Antibody mutations at an acyl carrier protein interface

The target is an acyl carrier protein from Streptomycetaceae: MTTTRYAHLTHRLVHKFQVDPAVIHPEASLSDLELDSLAVVELTMTLQDDWGISLDNSETPPGTTLSQLLSMAAQAPPLNP

Starting antibody, with VH and VL each numbered sequentially: VH: EVQLQQSGAELVKPGASVKLSCKASGYISPVNDLYWVKQRPGQGPEWIGEIDNLLGLIKFNEKFKSKATLTVDKSSSTAYIQLSSLTSEDSAVYYCSSLEFNPLLVTLTEYWGQGTTLTVSS VL: DVVMTQTPKFLLVSAGDRVTITCKASQSISDFLAWYQQKPGQSPKLLIYYADVRYTGVPDRFTGSGYGTDFTFTISAVQAEDLAVYFCQQQRNDPPTFGGGTKLEIK

Backbone model:
């Protein structure tokens, strides 16, 4: 189960951020999911902890799609303690 | 419903190459991934690598980077693994597997091929 | 690579017994832990993912728990058809890695 990042991201969005599952798809933007700036920071921190990676919040504007976020995560450096 | 049909058993000589296939029927999904697993008798499985249909990326376990080549023919919905410079250590069952996620139901569905036995013998 | 240490390697039990299998990861894997069942001559079958979420159609006698490095898989009342090898797999870090397996036999 090696591509669970999209599935796990979806799981987090629904259960932690209360995003309506019906609006979740790879091309949905963060603004399409109605995530405000605080929620985006919380999402980024959650993914850093879950996936052990370093994400830059300045590279996640409201127009960022979920597929773009996953691509950023795939290329992100490891999270330093 | 997805079904994964793998090619038949192979008996090959050391030093040769072999190409194993895994044909998917009944779906194309942008979030499906297809990956390969090697399993020797009495041992745990080893993940070889995957093709990520969402990102279009191919990822390998470094252990297999020089041994295996993964390809996909999307027109026939068939994935391939080519194994080169075969030795007795390559004798194993090789599985393909695909994962489908349904975000509306928040469910994962995992499909496995039946496995292909590769025997490398002089 | 994240090393998954799975114990025990072998269990011989009676039908109706409770079975517990553990996996320990060499570093935190959050909840990215799956449990697989492999019956003789068959491909692996997913039982549990995200450490404690039961895969569709899996009987509720199969449960999982854990977070971080220590994970537990339980069969509450073993049945004859549960004869198989069981594997954990971490899915947080590439490459995904499996535990060494636990062979379950019913006397």
């Amino acid at each position: 189960m090696t591509t669970t990042r999209y599935a796990h991201l979806t799981h987090r969005l629904v259960h932690k951020f209360q995003v309506d599952p019906a609006v979740i798809h790879p091309e949905a933007s963060l603004s399409d999911l109605e995530l405000d700036s605080l929620a985006v920071v919380e999402l980024t921190m959650t993914l850093q902890d879950d996936w052990g990676i370093s994400l830059d919040n300045s590279e996640t504007p409201p127009g960022t799609t979920l597929s773009q976020l996953l691509s950023m995560a795939a290329q992100a450096p490891p999270l330093n303690p | 419903e997805v079904q994964l049909q793998q090619s038949g058993a192979e008996l090959v000589k050391p030093g040769a190459s072999v190409k194993l296939s895994c044909k998917a029927s009944g779906y194309i999904s942008p979030v499906n991934d297809l990956y390969w697993v090697k399993q020797r008798p009495g041992q745990g499985p080893e993940w070889i690598g995957e093709i990520d249909n969402l990102l279009g990326l191919i990822k390998f376990n470094e252990k297999f980077k020089s041994k295996a080549t993964l390809t996909v023919d999307k027109s026939s919905s068939t994935a391939y693994i080519q194994l080169s410079s075969l030795t007795s250590e390559d004798s194993a069952v090789y599985y393909c597997s695909s994962l489908e996620f349904n975000p509306l139901l928040v469910t994962l569905t995992e499909y496995w091929g039946q496995g292909t036995t590769l025997t490398v013998s002089s | 690579d994240v090393v998954m240490t799975q114990t025990p390697k072998f269990l011989l039990v009676s039908a109706g017994d409770r079975v517990t299998i553990t996996c320990k990861a060499s570093q935190s894997i959050s909840d990215f832990l799956a449990w697989y069942q492999q019956k003789p001559g068959q491909s692996p079958k997913l039982l549990i993912y995200y450490a404690d979420v039961r895969y569709t159609g899996v009987p509720d006698r199969f449960t999982g728990s854990g977070y971080g490095t220590d994970f537990t898989f339980t069969i509450s009342a073993v049945q004859a058809e549960d004869l198989a090898v069981y594997f954990c797999q971490q899915q947080r870090n590439d490459p995904p890695t499996f535990g060494g397996g636990t062979k379950l036999e019913i006397k």

All structures and effects on binding described here come from computation rather than experiment.

1. Problem: VH Asp33 has no steady target contact, while VL Arg92 hydrogen-bonds to the backbone of target Asp49 and Asp50. What follows from VH Asp33 to His with VL Arg92 to Tyr? Solution: The pair is computed to be unfavorable, so the start remains the best design so far, the baseline for each step. The modelled pose is too uncertain to explain why.

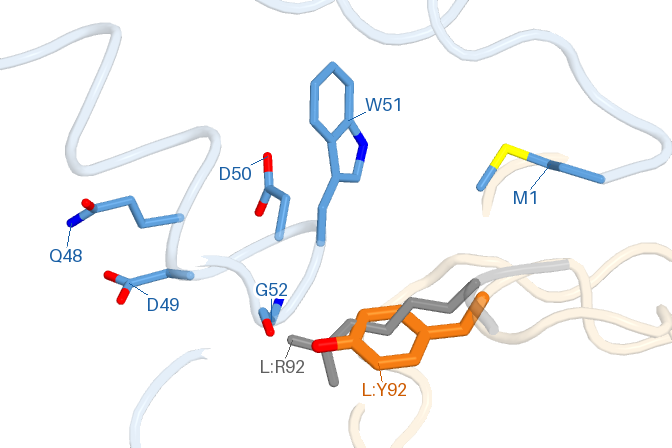
VL Arg92 to Tyr near target Asp49 and Asp50, with the old side chain gray, the new one orange and the target blue. Only one of the repeated predictions is pictured each time, with dashes for its possible hydrogen bonds; only those that persist from model to model count as bonds in the text.

2. Problem: What does VL Tyr50 to Thr do, given that this CDR-L2 ring rests on target His8 and His11? Solution: The mutation is computed to be strongly favorable and is kept. Thr makes no steady contact, but VH Val31 and Asp33 now reach target Thr3, and Asp33 also bonds to the Thr2 backbone. Removing the ring may let the antibody seat better.

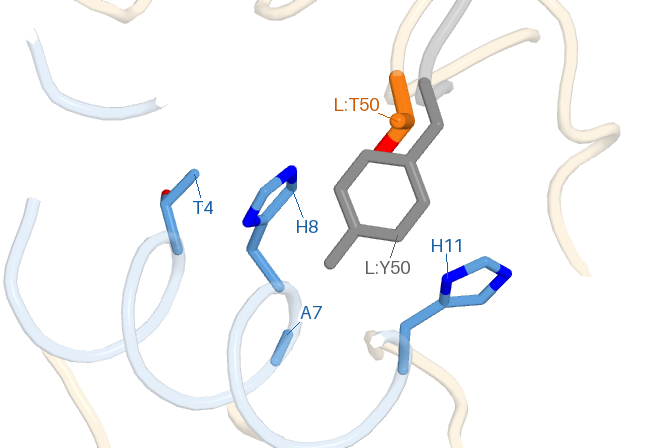
VL Tyr50 to Thr, with target His8 and His11.

3. Problem: VH Val31 contacts target Thr3 and Tyr6; VL Phe32 contacts target Thr4, His8, Asp50 and Trp51. How do Val31 to Glu and Phe32 to Tyr fare? Solution: Together they are computed to be unfavorable. Tyr adds hydrogen bonds to His8 and Trp51, but Glu shifts to target Pro26 and VH Lys59 nears the like-charged target Arg5, perhaps outweighing that gain.

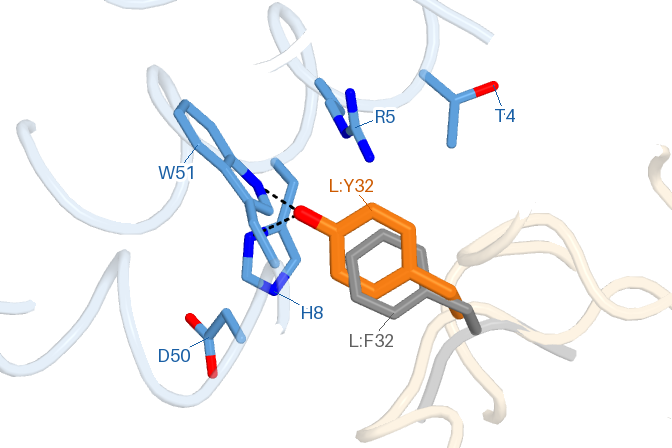
VL Phe32 to Tyr, with target Thr4, His8, Asp50 and Trp51.

4. Problem: The VH Asn32 backbone hydrogen-bonds to target Thr3, and VH Asp52 bonds to target Thr2. What about Asn32 to Gln with Asp52 to Tyr? Solution: The computed effect is unfavorable. Gln only grazes Thr3 and Tyr lies against Thr2 without bonding, suggesting that these hydroxyl-bearing residues prefer polar partners to bulk.

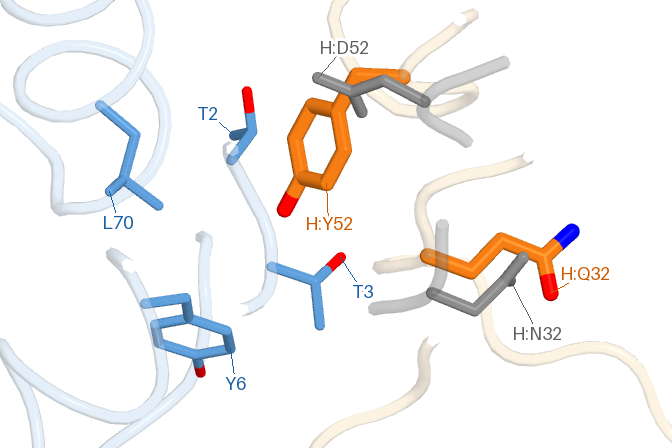
VH Asp52 to Tyr and Asn32 to Gln, with target Thr2 and Thr3.

5. Problem: VL Phe32 spans target Thr4, His8, Asp50 and Trp51, and VL Asp94 touches target Met1. What comes of Phe32 to Leu with Asp94 to Tyr? Solution: This step is computed to be favorable, and both mutations carry forward. Leu retains only His8, while Tyr packs against Met1 and bonds to its backbone. VL Ser30 and VH Lys59 gain bonds to the backbones of target Asp50 and Ala74, respectively. A ring plausibly suits methionine, though neither mutation is tested alone.

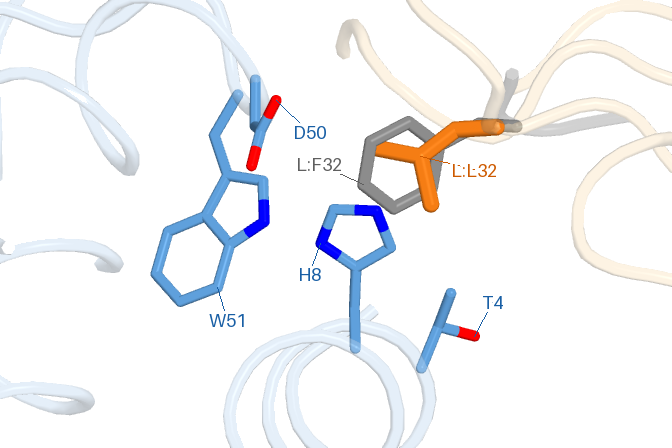
VL Phe32 to Leu, with target Thr4, His8, Asp50 and Trp51.

6. Problem: VH Leu104 touches target Ala22, and VL Tyr94 holds target Met1. How does Leu104 to Ile with Tyr94 to Phe compare? Solution: It is computed to be unfavorable. Ile loses Ala22, and Phe keeps the Met1 packing without the hydrogen bond, so the missing hydroxyl may contribute.

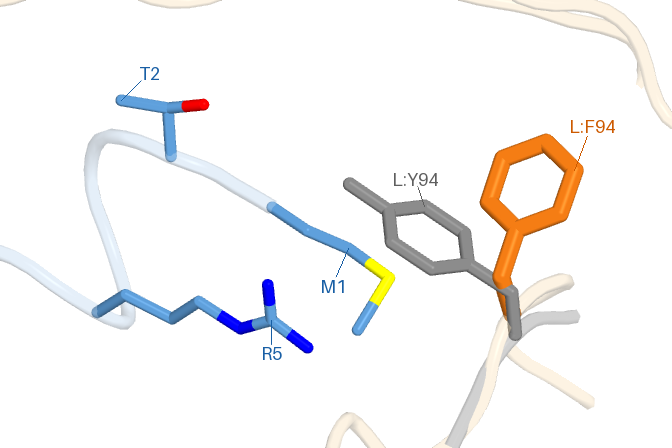
VL Tyr94 to Phe, with target Met1.

7. Problem: What if VH Leu104, against target Ala22, becomes Asn, and VH Leu108, grazing target Thr3 and Ala7, becomes Phe? Solution: The combination is computed to be unfavorable. Asn finds no steady partner, Phe only brushes Ala7, and VL Ser30 loses its bond to target Asp50. The larger ring apparently offers little in return.

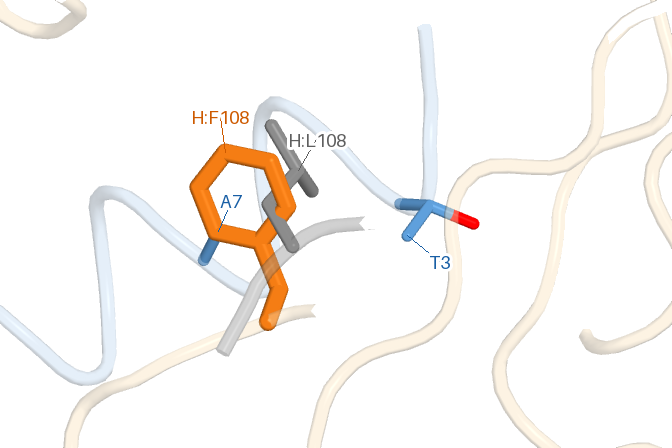
VH Leu108 to Phe, with target Thr3 and Ala7.

8. Problem: VH Val31 sits against target Tyr6, and VL Leu32 against target His8. What is the effect of Val31 to Pro with Leu32 to Ile? Solution: Unfavorable is the computed verdict. Both partners are retained, so direct contacts explain little, although the neighboring VL Ser30 loses its bond to target Asp50.

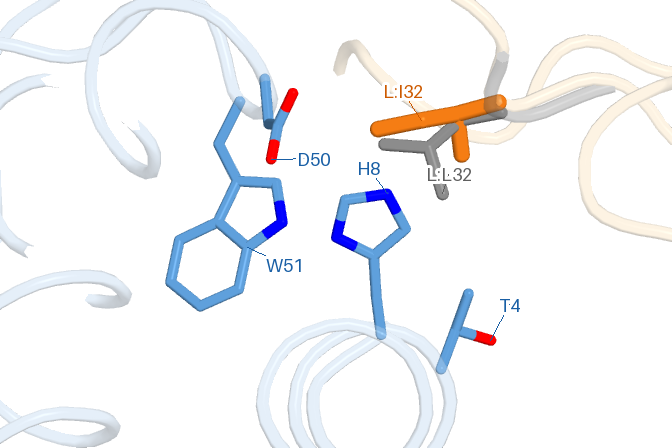
VL Leu32 to Ile, with target His8.

9. Problem: VH Leu99 covers target Thr3 and Thr4, and VL Leu32 meets target His8. What happens with Leu99 to Ile and Leu32 to Pro? Solution: These mutations are computed to be unfavorable. Ile keeps its contacts, but Pro leaves His8, VL Ser30 and Arg92 lose bonds to target Asp50, and VL Asp31 approaches that like charge. Proline may distort CDR-L1.

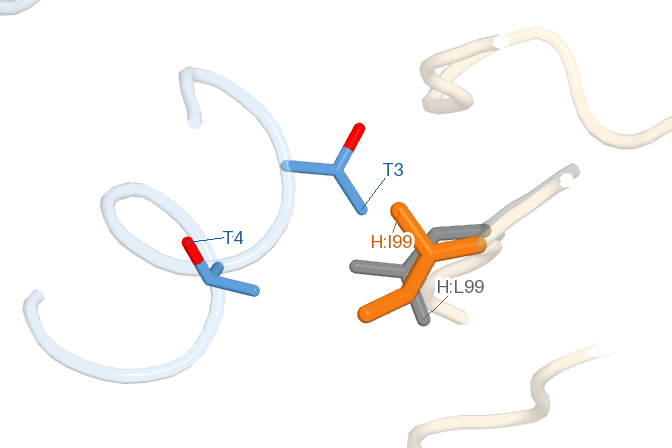
VH Leu99 to Ile, with target Thr3 and Thr4.

10. Problem: VH Asp33 hydrogen-bonds along target Met1, Thr2 and Thr3, while VH Phe101 lies across target Tyr6, Ala7 and Thr10. How do Asp33 to His and Phe101 to Leu perform? Solution: Jointly they are computed to be strongly unfavorable. His retains only Thr3, and Leu only Tyr6. Both the carboxylate's grip on the backbone and the ring's coverage of the helix are lost, and either could matter.

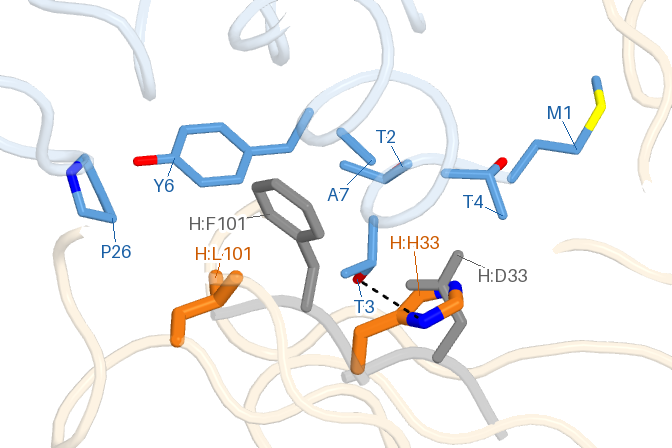
VH Asp33 to His and Phe101 to Leu, with target Met1, Thr2, Thr3, Tyr6 and Ala7.

11. Problem: VL Gln91, in CDR-L3, contacts target Thr4. What does Gln91 to Trp bring? Solution: The computed effect is strongly unfavorable. Trp touches target Met1, Thr3 and His8 instead, while VH Leu99 loses Thr4 and VL Ser30 loses its bond to target Asp50. The bulky indole probably crowds the interface.

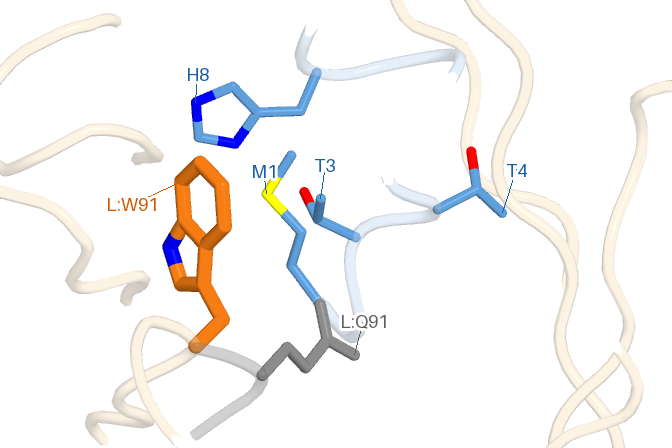
VL Gln91 to Trp, with target Met1, Thr3, Thr4 and His8.

12. Problem: VL Thr50 and Asn93 only brush target His8 and Met1, respectively. What follows from Thr50 to Asp with Asn93 to Ala? Solution: The pair is computed to be unfavorable. The contacts remain just as faint and do not explain the result.

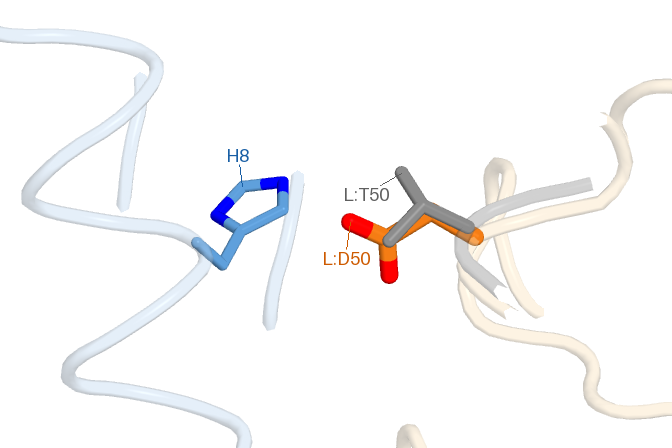
VL Thr50 to Asp, with target His8.

13. Problem: VL Arg92 bonds to the backbone of target Asp49 and Asp50 and lies against Asp50 and Trp51. How does Arg92 to Tyr fare alone? Solution: It is computed to be unfavorable. Tyr keeps the packing but bonds to the target Gly52 backbone instead. Arginine's positive charge likely suits this acidic helix end better.

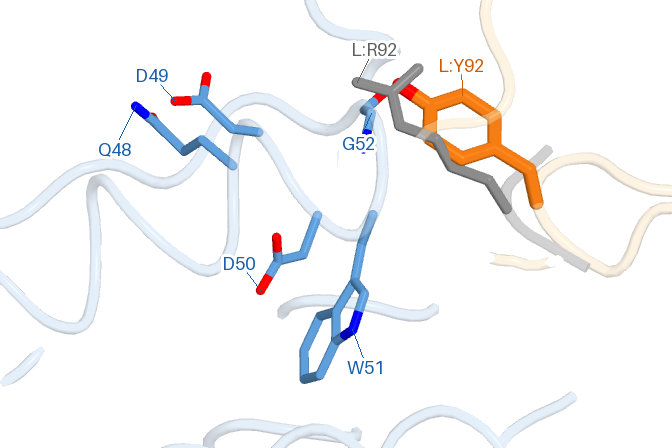
VL Arg92 to Tyr, with target Asp49, Asp50, Trp51 and Gly52.

14. Problem: In CDR-H3, VH Pro103 touches target Tyr6 and VH Leu104 touches target Ala22. What about Pro103 to Ala with Leu104 to Pro? Solution: The step is computed to be favorable, and both mutations are kept. Ala reaches target Tyr6, Thr10 and Ile24, while Pro merely skims target Pro21, Ala22 and Ile24. Moving the proline may reshape the loop so that the small methyl group tucks in.

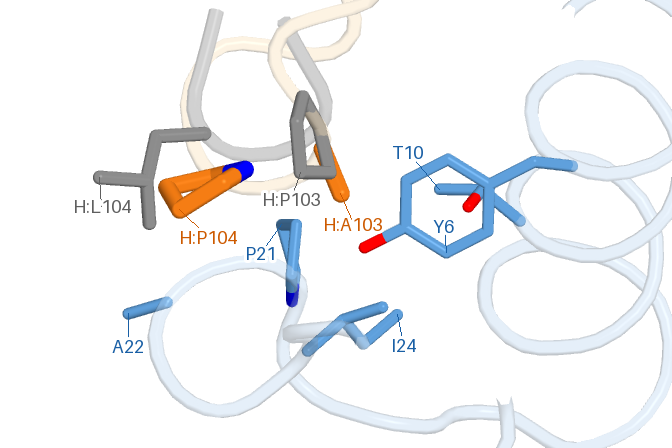
VH Pro103 to Ala and Leu104 to Pro, with target Tyr6, Thr10, Ala22 and Ile24.

15. Problem: What does VL Arg92 to Lys do where Arg engages target Asp49, Asp50 and Trp51? Solution: The exchange is computed to be strongly unfavorable. Lys still bonds to the Asp49 backbone but loses the Asp50 bond and the Trp51 packing. Charge alone seems insufficient without the flat guanidinium group, which can bridge neighboring carbonyls.

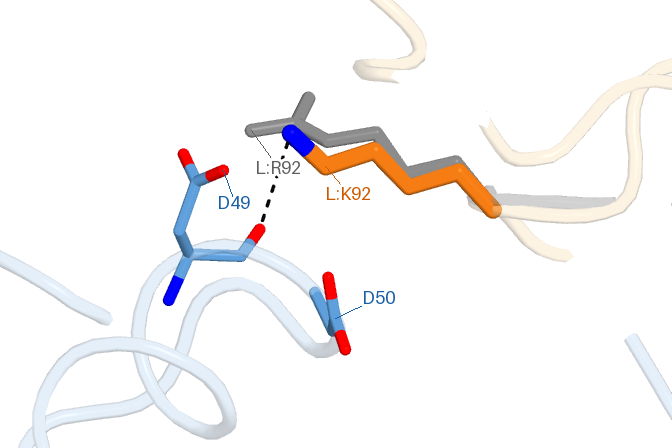
VL Arg92 to Lys near target Asp49 and Asp50, with the old binder laid onto the new pose.

16. Problem: VH Phe101 covers target Tyr6, Ala7 and Thr10. What is the effect of Phe101 to Trp? Solution: It is computed to be about neutral, and Phe stays. Trp keeps that packing and hydrogen-bonds to Thr10, but VH Val31 and Asn32 lose target Thr3, possibly cancelling the gain.

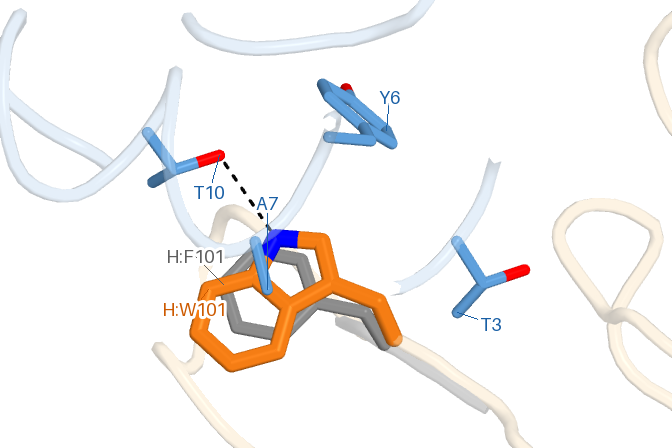
VH Phe101 to Trp, with target Thr3, Tyr6, Ala7 and Thr10.

17. Problem: VL Thr50 scarcely reaches target His8. How does Thr50 to Ile compare? Solution: The mutation is computed to be favorable and carries forward. Ile packs against target His8 and His11, as the original Tyr did. A compact hydrophobic side chain probably fills this spot without the ring's awkward bulk.

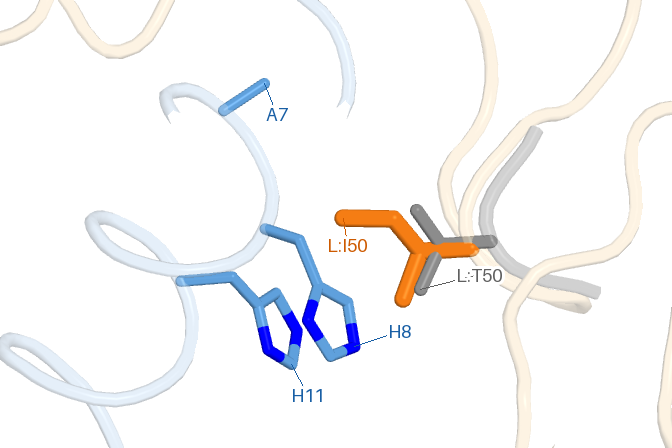
VL Thr50 to Ile, with target His8 and His11.

18. Problem: VH Asp33 bonds to target Thr2 and Thr3, and VL Arg92 to target Asp49 and Asp50. What comes of Asp33 to Tyr with Arg92 to Met? Solution: The computed outcome is unfavorable. Tyr bonds to the target Met1 backbone and the Met92 backbone to target Arg5, but the original hydrogen bonds vanish, and these replacements apparently fall short.

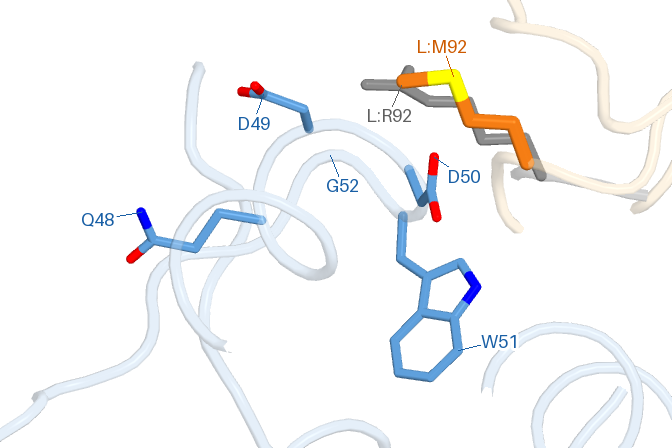
VL Arg92 to Met, with target Asp49, Asp50 and Trp51.

The best design overall comes from step 17 and carries VH Ala103 and Pro104 with VL Leu32, Ile50 and Tyr94. Its predicted interface is confident, and it is computed to be far more favorable than the start: VH: EVQLQQSGAELVKPGASVKLSCKASGYISPVNDLYWVKQRPGQGPEWIGEIDNLLGLIKFNEKFKSKATLTVDKSSSTAYIQLSSLTSEDSAVYYCSSLEFNAPLVTLTEYWGQGTTLTVSS VL: DVVMTQTPKFLLVSAGDRVTITCKASQSISDLLAWYQQKPGQSPKLLIYIADVRYTGVPDRFTGSGYGTDFTFTISAVQAEDLAVYFCQQQRNYPPTFGGGTKLEIK

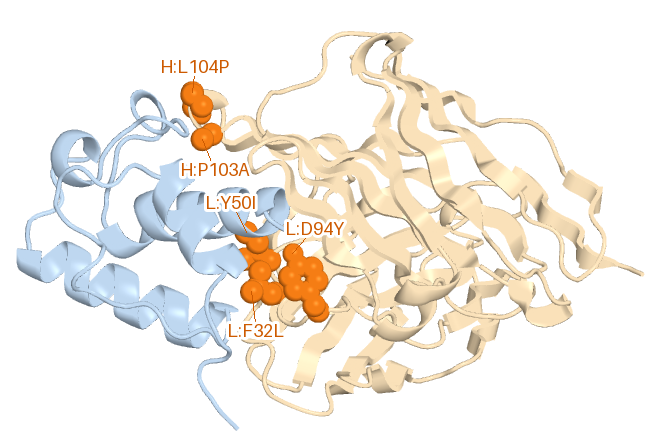
The final complex, with the target pale blue, the binder pale orange and the side chains that differ from the start as orange spheres.

What does this target want from a binder? At its N-terminus, the predictions favor short polar partners, VH Asp33 and Asp52, for target Thr2 and Thr3, and a hydroxyl-bearing ring, VL Tyr94, for target Met1. Along the first helix they favor an aromatic VH residue 101 over target Tyr6, Ala7 and Thr10, with small VH Ala103 and Pro104 nearby, and aliphatic VL Leu32 and Ile50 at the target histidines. VL Asp31 adds a salt bridge to target Arg12, though it is never mutated. Target Asp49 and Asp50 call specifically for arginine at VL 92. The preferences at VH 33, 52, 103 and 104 and VL 32 and 94 rest on paired mutations and are less certain. The predictions argue against large rings at VL 50 and 91, against even lysine at VL 92, and against trading established hydrogen bonds for bulk.